User: What is the target, and where does the binder sit?

Reply: It is a helix-turn-helix domain-containing protein from Ligilactobacillus ruminis. The binder, a nanobody, covers a helical surface rich in aromatic side chains, along with neighbouring loops.

User: Here is the target sequence: MLNLNELKAERIRRGYSVEGLAQKMGHRKDWIYRRESGQATLGAYEFIEICQAMGCTEEETFSLFARLSHNWDKKGEDNLIHQ
And the starting nanobody: DVQLVESGGGLVQAGGSLRLSCAASGFISNILYSYWGRQAPGKGREWVSGINAAGNLTAYASSVKGRFTISRDNAKNTLYLQMNNLKPEDTALYYCVKVAIVRVPGTDYHEFGFYWGQGTQVTVSS
How should I read the results?

Reply: Every structure and every verdict on binding here comes from computation, with no experiment behind it. Numbering is sequential along each chain, not an antibody scheme. Each mutant is built on, and compared with, the current lead, initially the starting nanobody.

User: What does L57F do in the binder's CDR2?

Reply: L57F is predicted to weaken binding. Leucine lies against target E58, E59 and F62, whereas phenylalanine loses E58. The nanobody shifts, and its Y109 lets go of target E46. The rigid ring may fit less well than leucine.

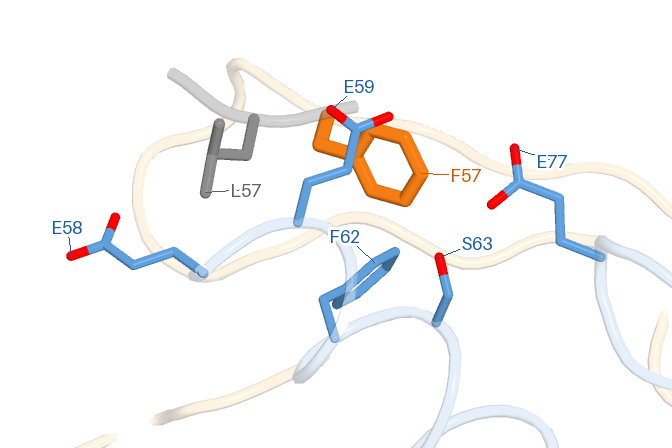
L57F near target E58, E59 and F62, with the old side chain gray, the new one orange and target residues blue. Dashes in these pictures mark polar contacts in a single prediction; the text follows the consensus of the predictions, so the two can differ.

User: And Y109N in CDR3?

Reply: Y109N comes out about level in the prediction, so the lead stays. Tyrosine hydrogen-bonds to target E46 and the backbone of T41 and G43, while asparagine makes no lasting contact. Those bonds may be worth little, or new contacts elsewhere with target T41 and W72 may compensate.

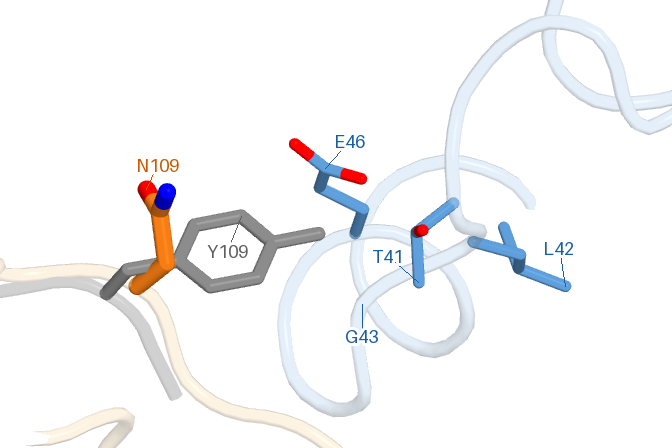
Y109N beside target T41, G43 and E46.

User: What about G50A with F114I?

Reply: Together, G50A and F114I are predicted to diminish binding sharply. In CDR2, alanine presses against target F62, which glycine only grazes. In CDR3, isoleucine meets target W72 instead of L2, and the nanobody moves. Either mutation could be responsible.

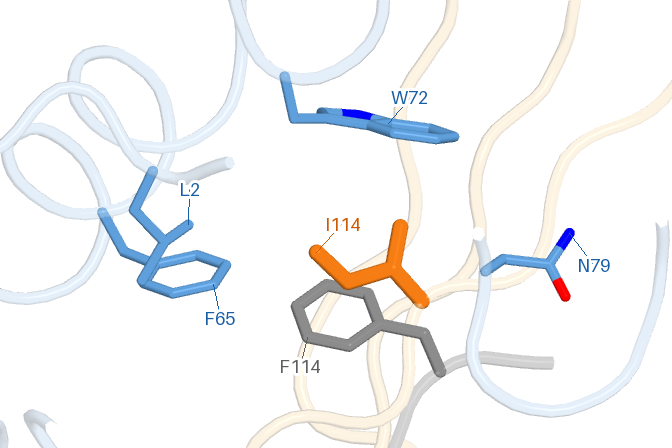
F114I with target L2, F65 and W72.

User: How does F112I fare in CDR3?

Reply: F112I falls far behind in the prediction. Phenylalanine nestles among target L2, A44, F47 and F65, a hydrophobic pocket. With isoleucine, the nanobody cannot be placed reliably, which suggests that a smaller, branched side chain cannot stand in for the ring.

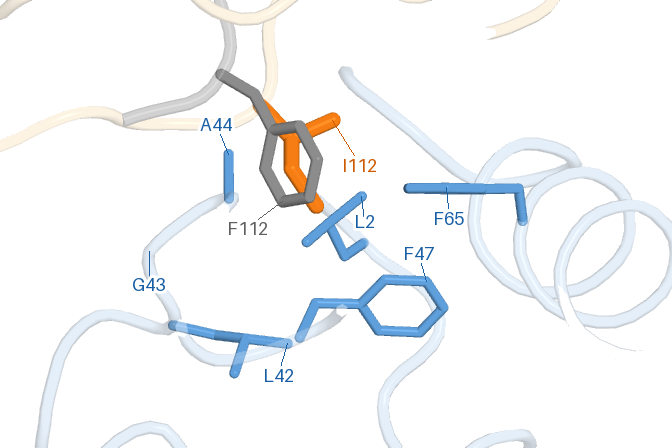
F112I among target L2, A44, F47 and F65.

User: What happens with F114N?

Reply: The prediction puts F114N behind. Phenylalanine's contact with target L2 disappears, asparagine merely brushes W72, and the nanobody shifts. A small polar group is probably a poor partner for that leucine.

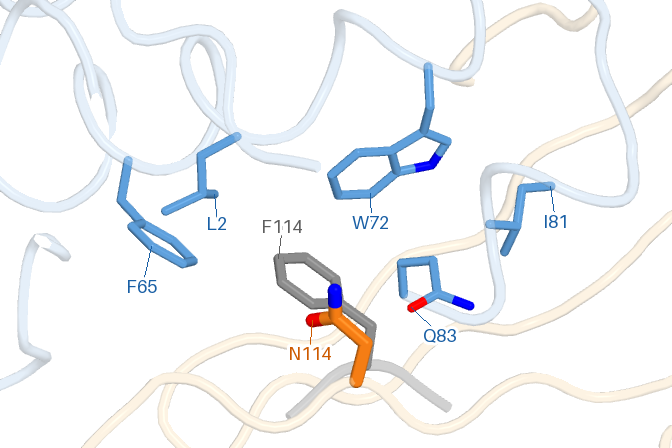
F114N near target L2 and W72.

User: And Y35Q in CDR1, with H110Y in CDR3?

Reply: Y35Q with H110Y is predicted to strengthen binding, and this mutant becomes the current lead. Y35 simply rests against target S69, but in an adjusted pose glutamine hydrogen-bonds to S69 and W72. Y110 keeps histidine's backbone hydrogen bond to target A44 and its contact with Y45. The new bonds may help, though neither mutation is tested alone.

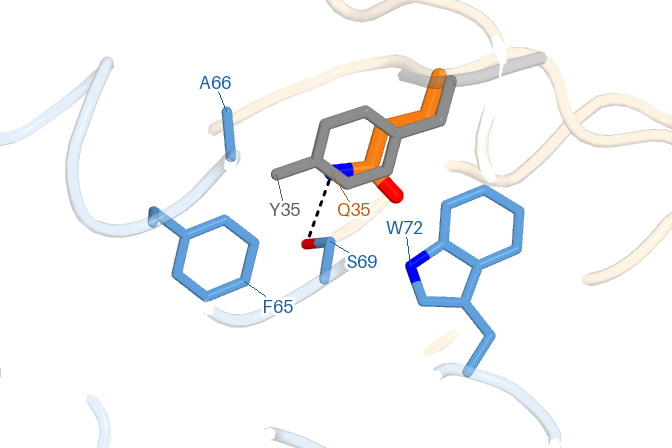
Y35Q beside target S69 and W72.

User: What does V97F do at the base of CDR3?

Reply: V97F is predicted to weaken binding greatly. Valine touches target W72, while phenylalanine reaches S69 and H70 instead. The nanobody moves and its Q35 loses the bond to S69, so the ring may crowd that corner.

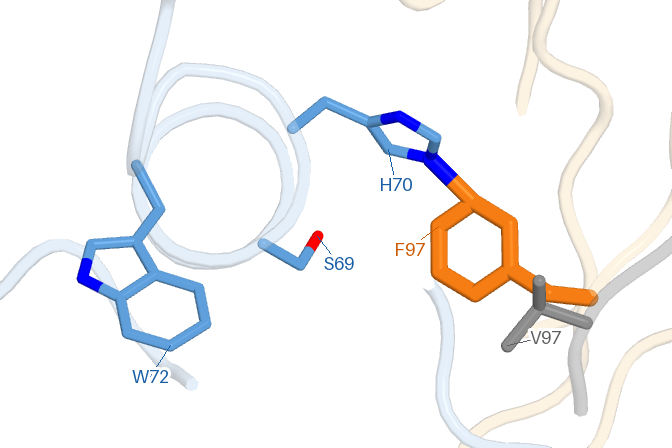
V97F with target S69, H70 and W72.

User: How about Y110I?

Reply: Y110I comes out far behind in the prediction. Isoleucine still meets target Y45, but the backbone bond to A44 is gone, as is the contact between binder I101 and A44. Branching close to the backbone may distort a loop shape that histidine and tyrosine both allow.

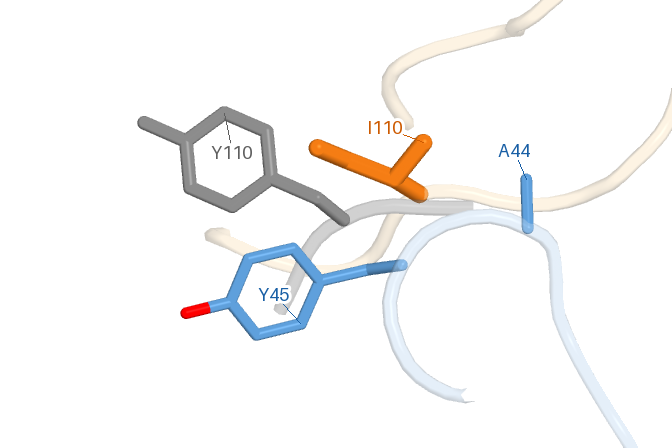
Y110I against target A44 and Y45.

User: And F112N?

Reply: A large loss of binding is predicted for F112N. The nanobody docks differently, with asparagine giving up target L2, F47 and F65 and hydrogen-bonding to the backbone of A44 and Y45. Those bonds apparently cannot make up for a vacated hydrophobic pocket.

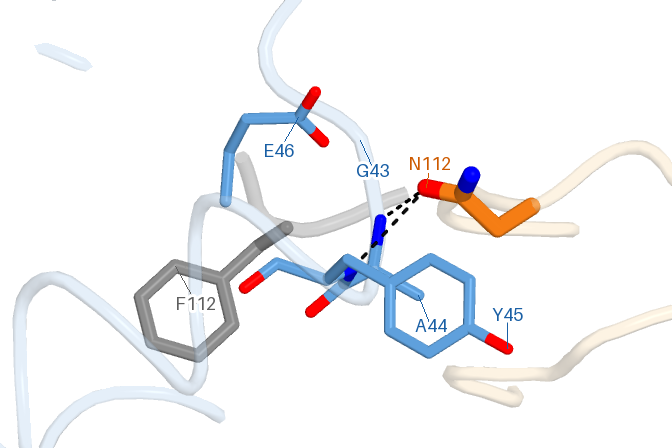
F112N near target G43, A44 and Y45, with the old binder laid onto the new pose.

User: What about F112Y?

Reply: F112Y is predicted to diminish binding severely. Tyrosine retains target L2, A44 and F65 but trades F47 for G43, and the nanobody shifts, breaking the bond from its Q35 to target S69. The pocket may have no room for a hydroxyl.

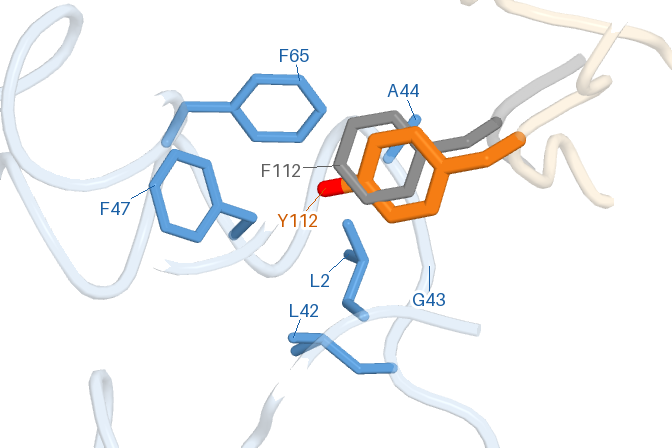
F112Y among target L2, G43, A44, F47 and F65.

User: How does Y109F compare?

Reply: Y109F comes out ahead in the prediction and is carried forward. The ring stays against target T41 and G43, losing its hydrogen bonds there and to E46. Binder F114 gains a backbone bond to target I81. As with Y109N, tyrosine's bonds seem dispensable, perhaps because water satisfies those partners equally well.

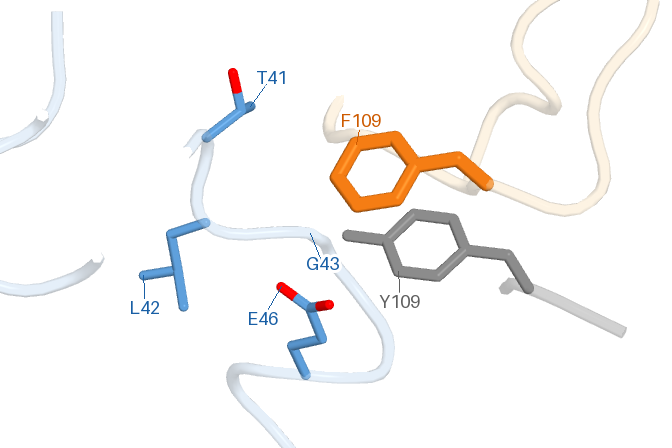
Y109F beside target T41, G43 and E46.

User: And F112W?

Reply: The prediction leaves F112W far behind. Tryptophan keeps phenylalanine's partners and adds a hydrogen bond to the backbone of target L42. However, binder F109 leaves target T41 and G43, and binder Y110 loses its backbone bond to A44. The larger ring seems to fit at its neighbours' expense.

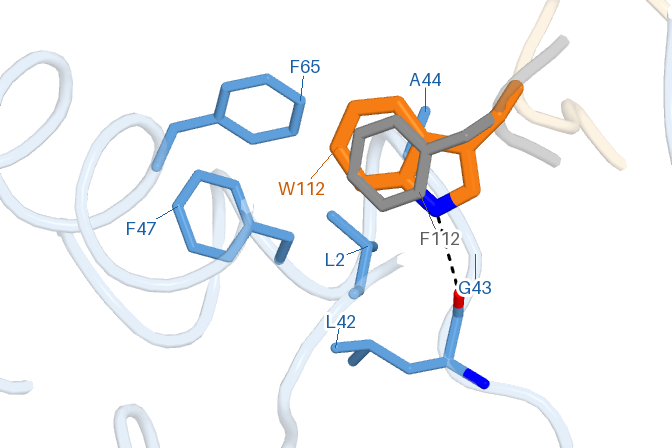
F112W among target L2, L42, A44, F47 and F65.

User: What does G113P do in CDR3?

Reply: G113P is predicted to weaken binding substantially. Glycine only skims target N79 and I81, and proline has no stable contact. That small difference explains little, but the nanobody shifts, so proline may restrict the backbone between binder F112 and F114.

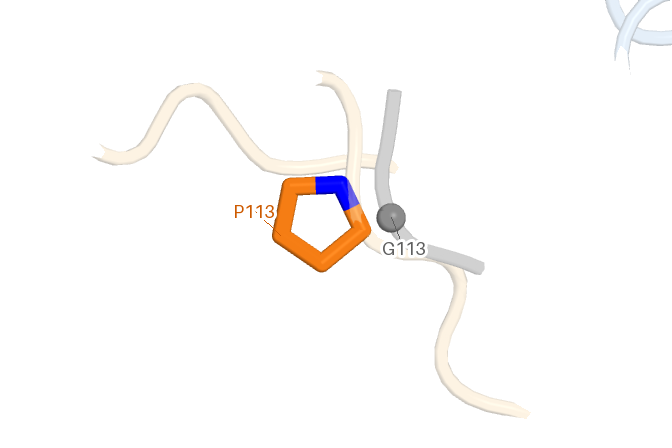
G113P with the old binder laid onto the new pose, and no target residue close enough to draw.

User: What about Y33W in CDR1, with Y110F?

Reply: Y33W with Y110F trails far behind in the prediction. Tryptophan adds target T61 to tyrosine's F62 and F65, and F110 preserves the contacts with A44 and Y45. Meanwhile binder Q35 loses its bond to target S69, and binder N52 leaves F62. Tryptophan's bulk could be the cause, but the mutations are not separated.

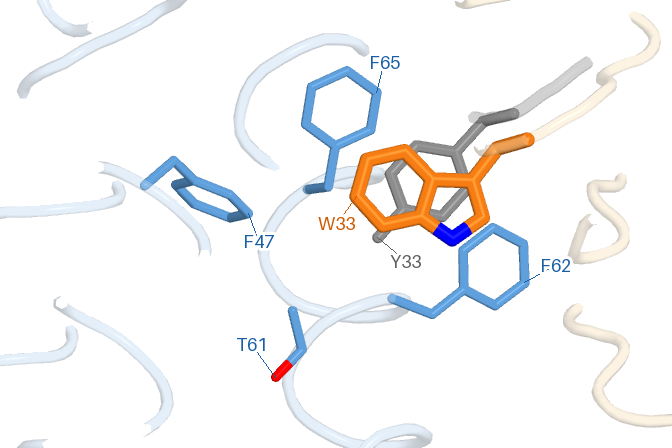
Y33W near target T61, F62 and F65.

User: And N52M in CDR2, with Y115M in CDR3?

Reply: N52M with Y115M is predicted to diminish binding steeply. M52 keeps target F62 and reaches A66, but cannot make asparagine's hydrogen bond to E58. M115 loses tyrosine's contact with target I81, and the nanobody moves. Either loss might matter.

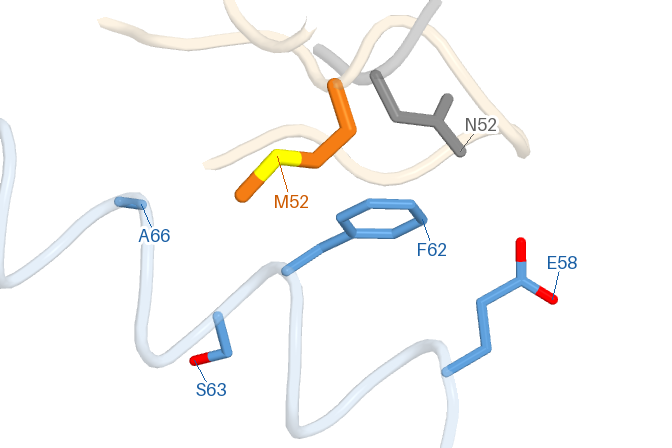
N52M beside target E58, F62 and A66.

User: How does L32Y fare in CDR1?

Reply: L32Y is predicted to boost binding, making this mutant the current lead. Leucine hardly reaches target I48, whereas tyrosine lies against both I48 and F65. As the nanobody resettles, its Y33 gains target A66 and its Q35 bonds to the backbone of S69. Covering more hydrophobic surface probably outweighs the contacts lost elsewhere.

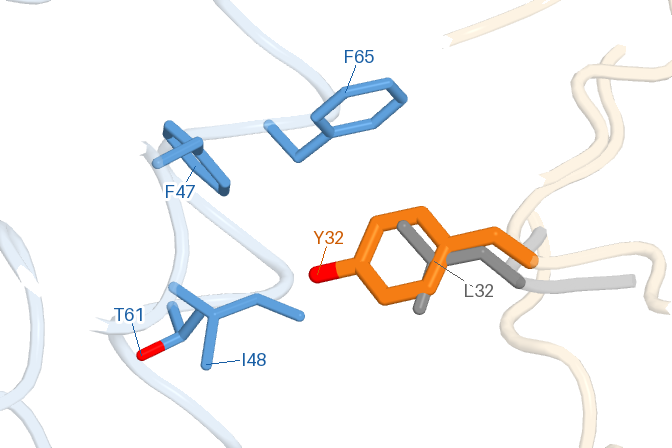
L32Y with target I48 and F65.

User: Which design is best overall?

Reply: That last mutant, carrying L32Y, Y35Q, Y109F and H110Y. It comes out far ahead of the start in the prediction, with a confidently modelled interface.

Its sequence is: DVQLVESGGGLVQAGGSLRLSCAASGFISNIYYSQWGRQAPGKGREWVSGINAAGNLTAYASSVKGRFTISRDNAKNTLYLQMNNLKPEDTALYYCVKVAIVRVPGTDFYEFGFYWGQGTQVTVSS

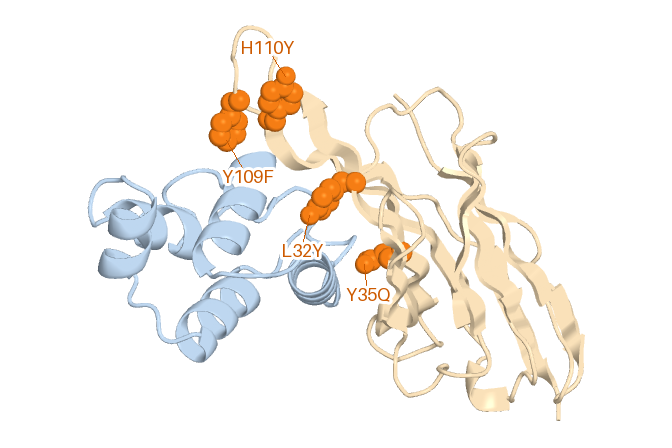
The whole final complex, with the target pale blue, the binder pale orange and side chains that differ from the start as orange spheres.

User: So what does this target want from a binder?

Reply: The predictions favor hydrophobic, largely aromatic coverage. Binder position 112 wants phenylalanine among target L2, A44, F47 and F65, since smaller, more polar and larger replacements all fall far behind. Binder Y32 covers target I48 and F65, Y33 and L57 meet F62, and F114 lies against L2 and W72. At binder position 109, phenylalanine is preferred over tyrosine beside target T41 and G43.

Polar contacts are favored selectively. Binder Q35 bonds to target S69, and a flat ring at 110 goes with the backbone bond to A44, although Q35 and Y110 earn their places only as a pair. The predictions argue against phenylalanine at binder positions 57 and 97, isoleucine at 110, proline at 113 and asparagine at 114, and against gaining a hydrogen bond at the cost of the fit around F112.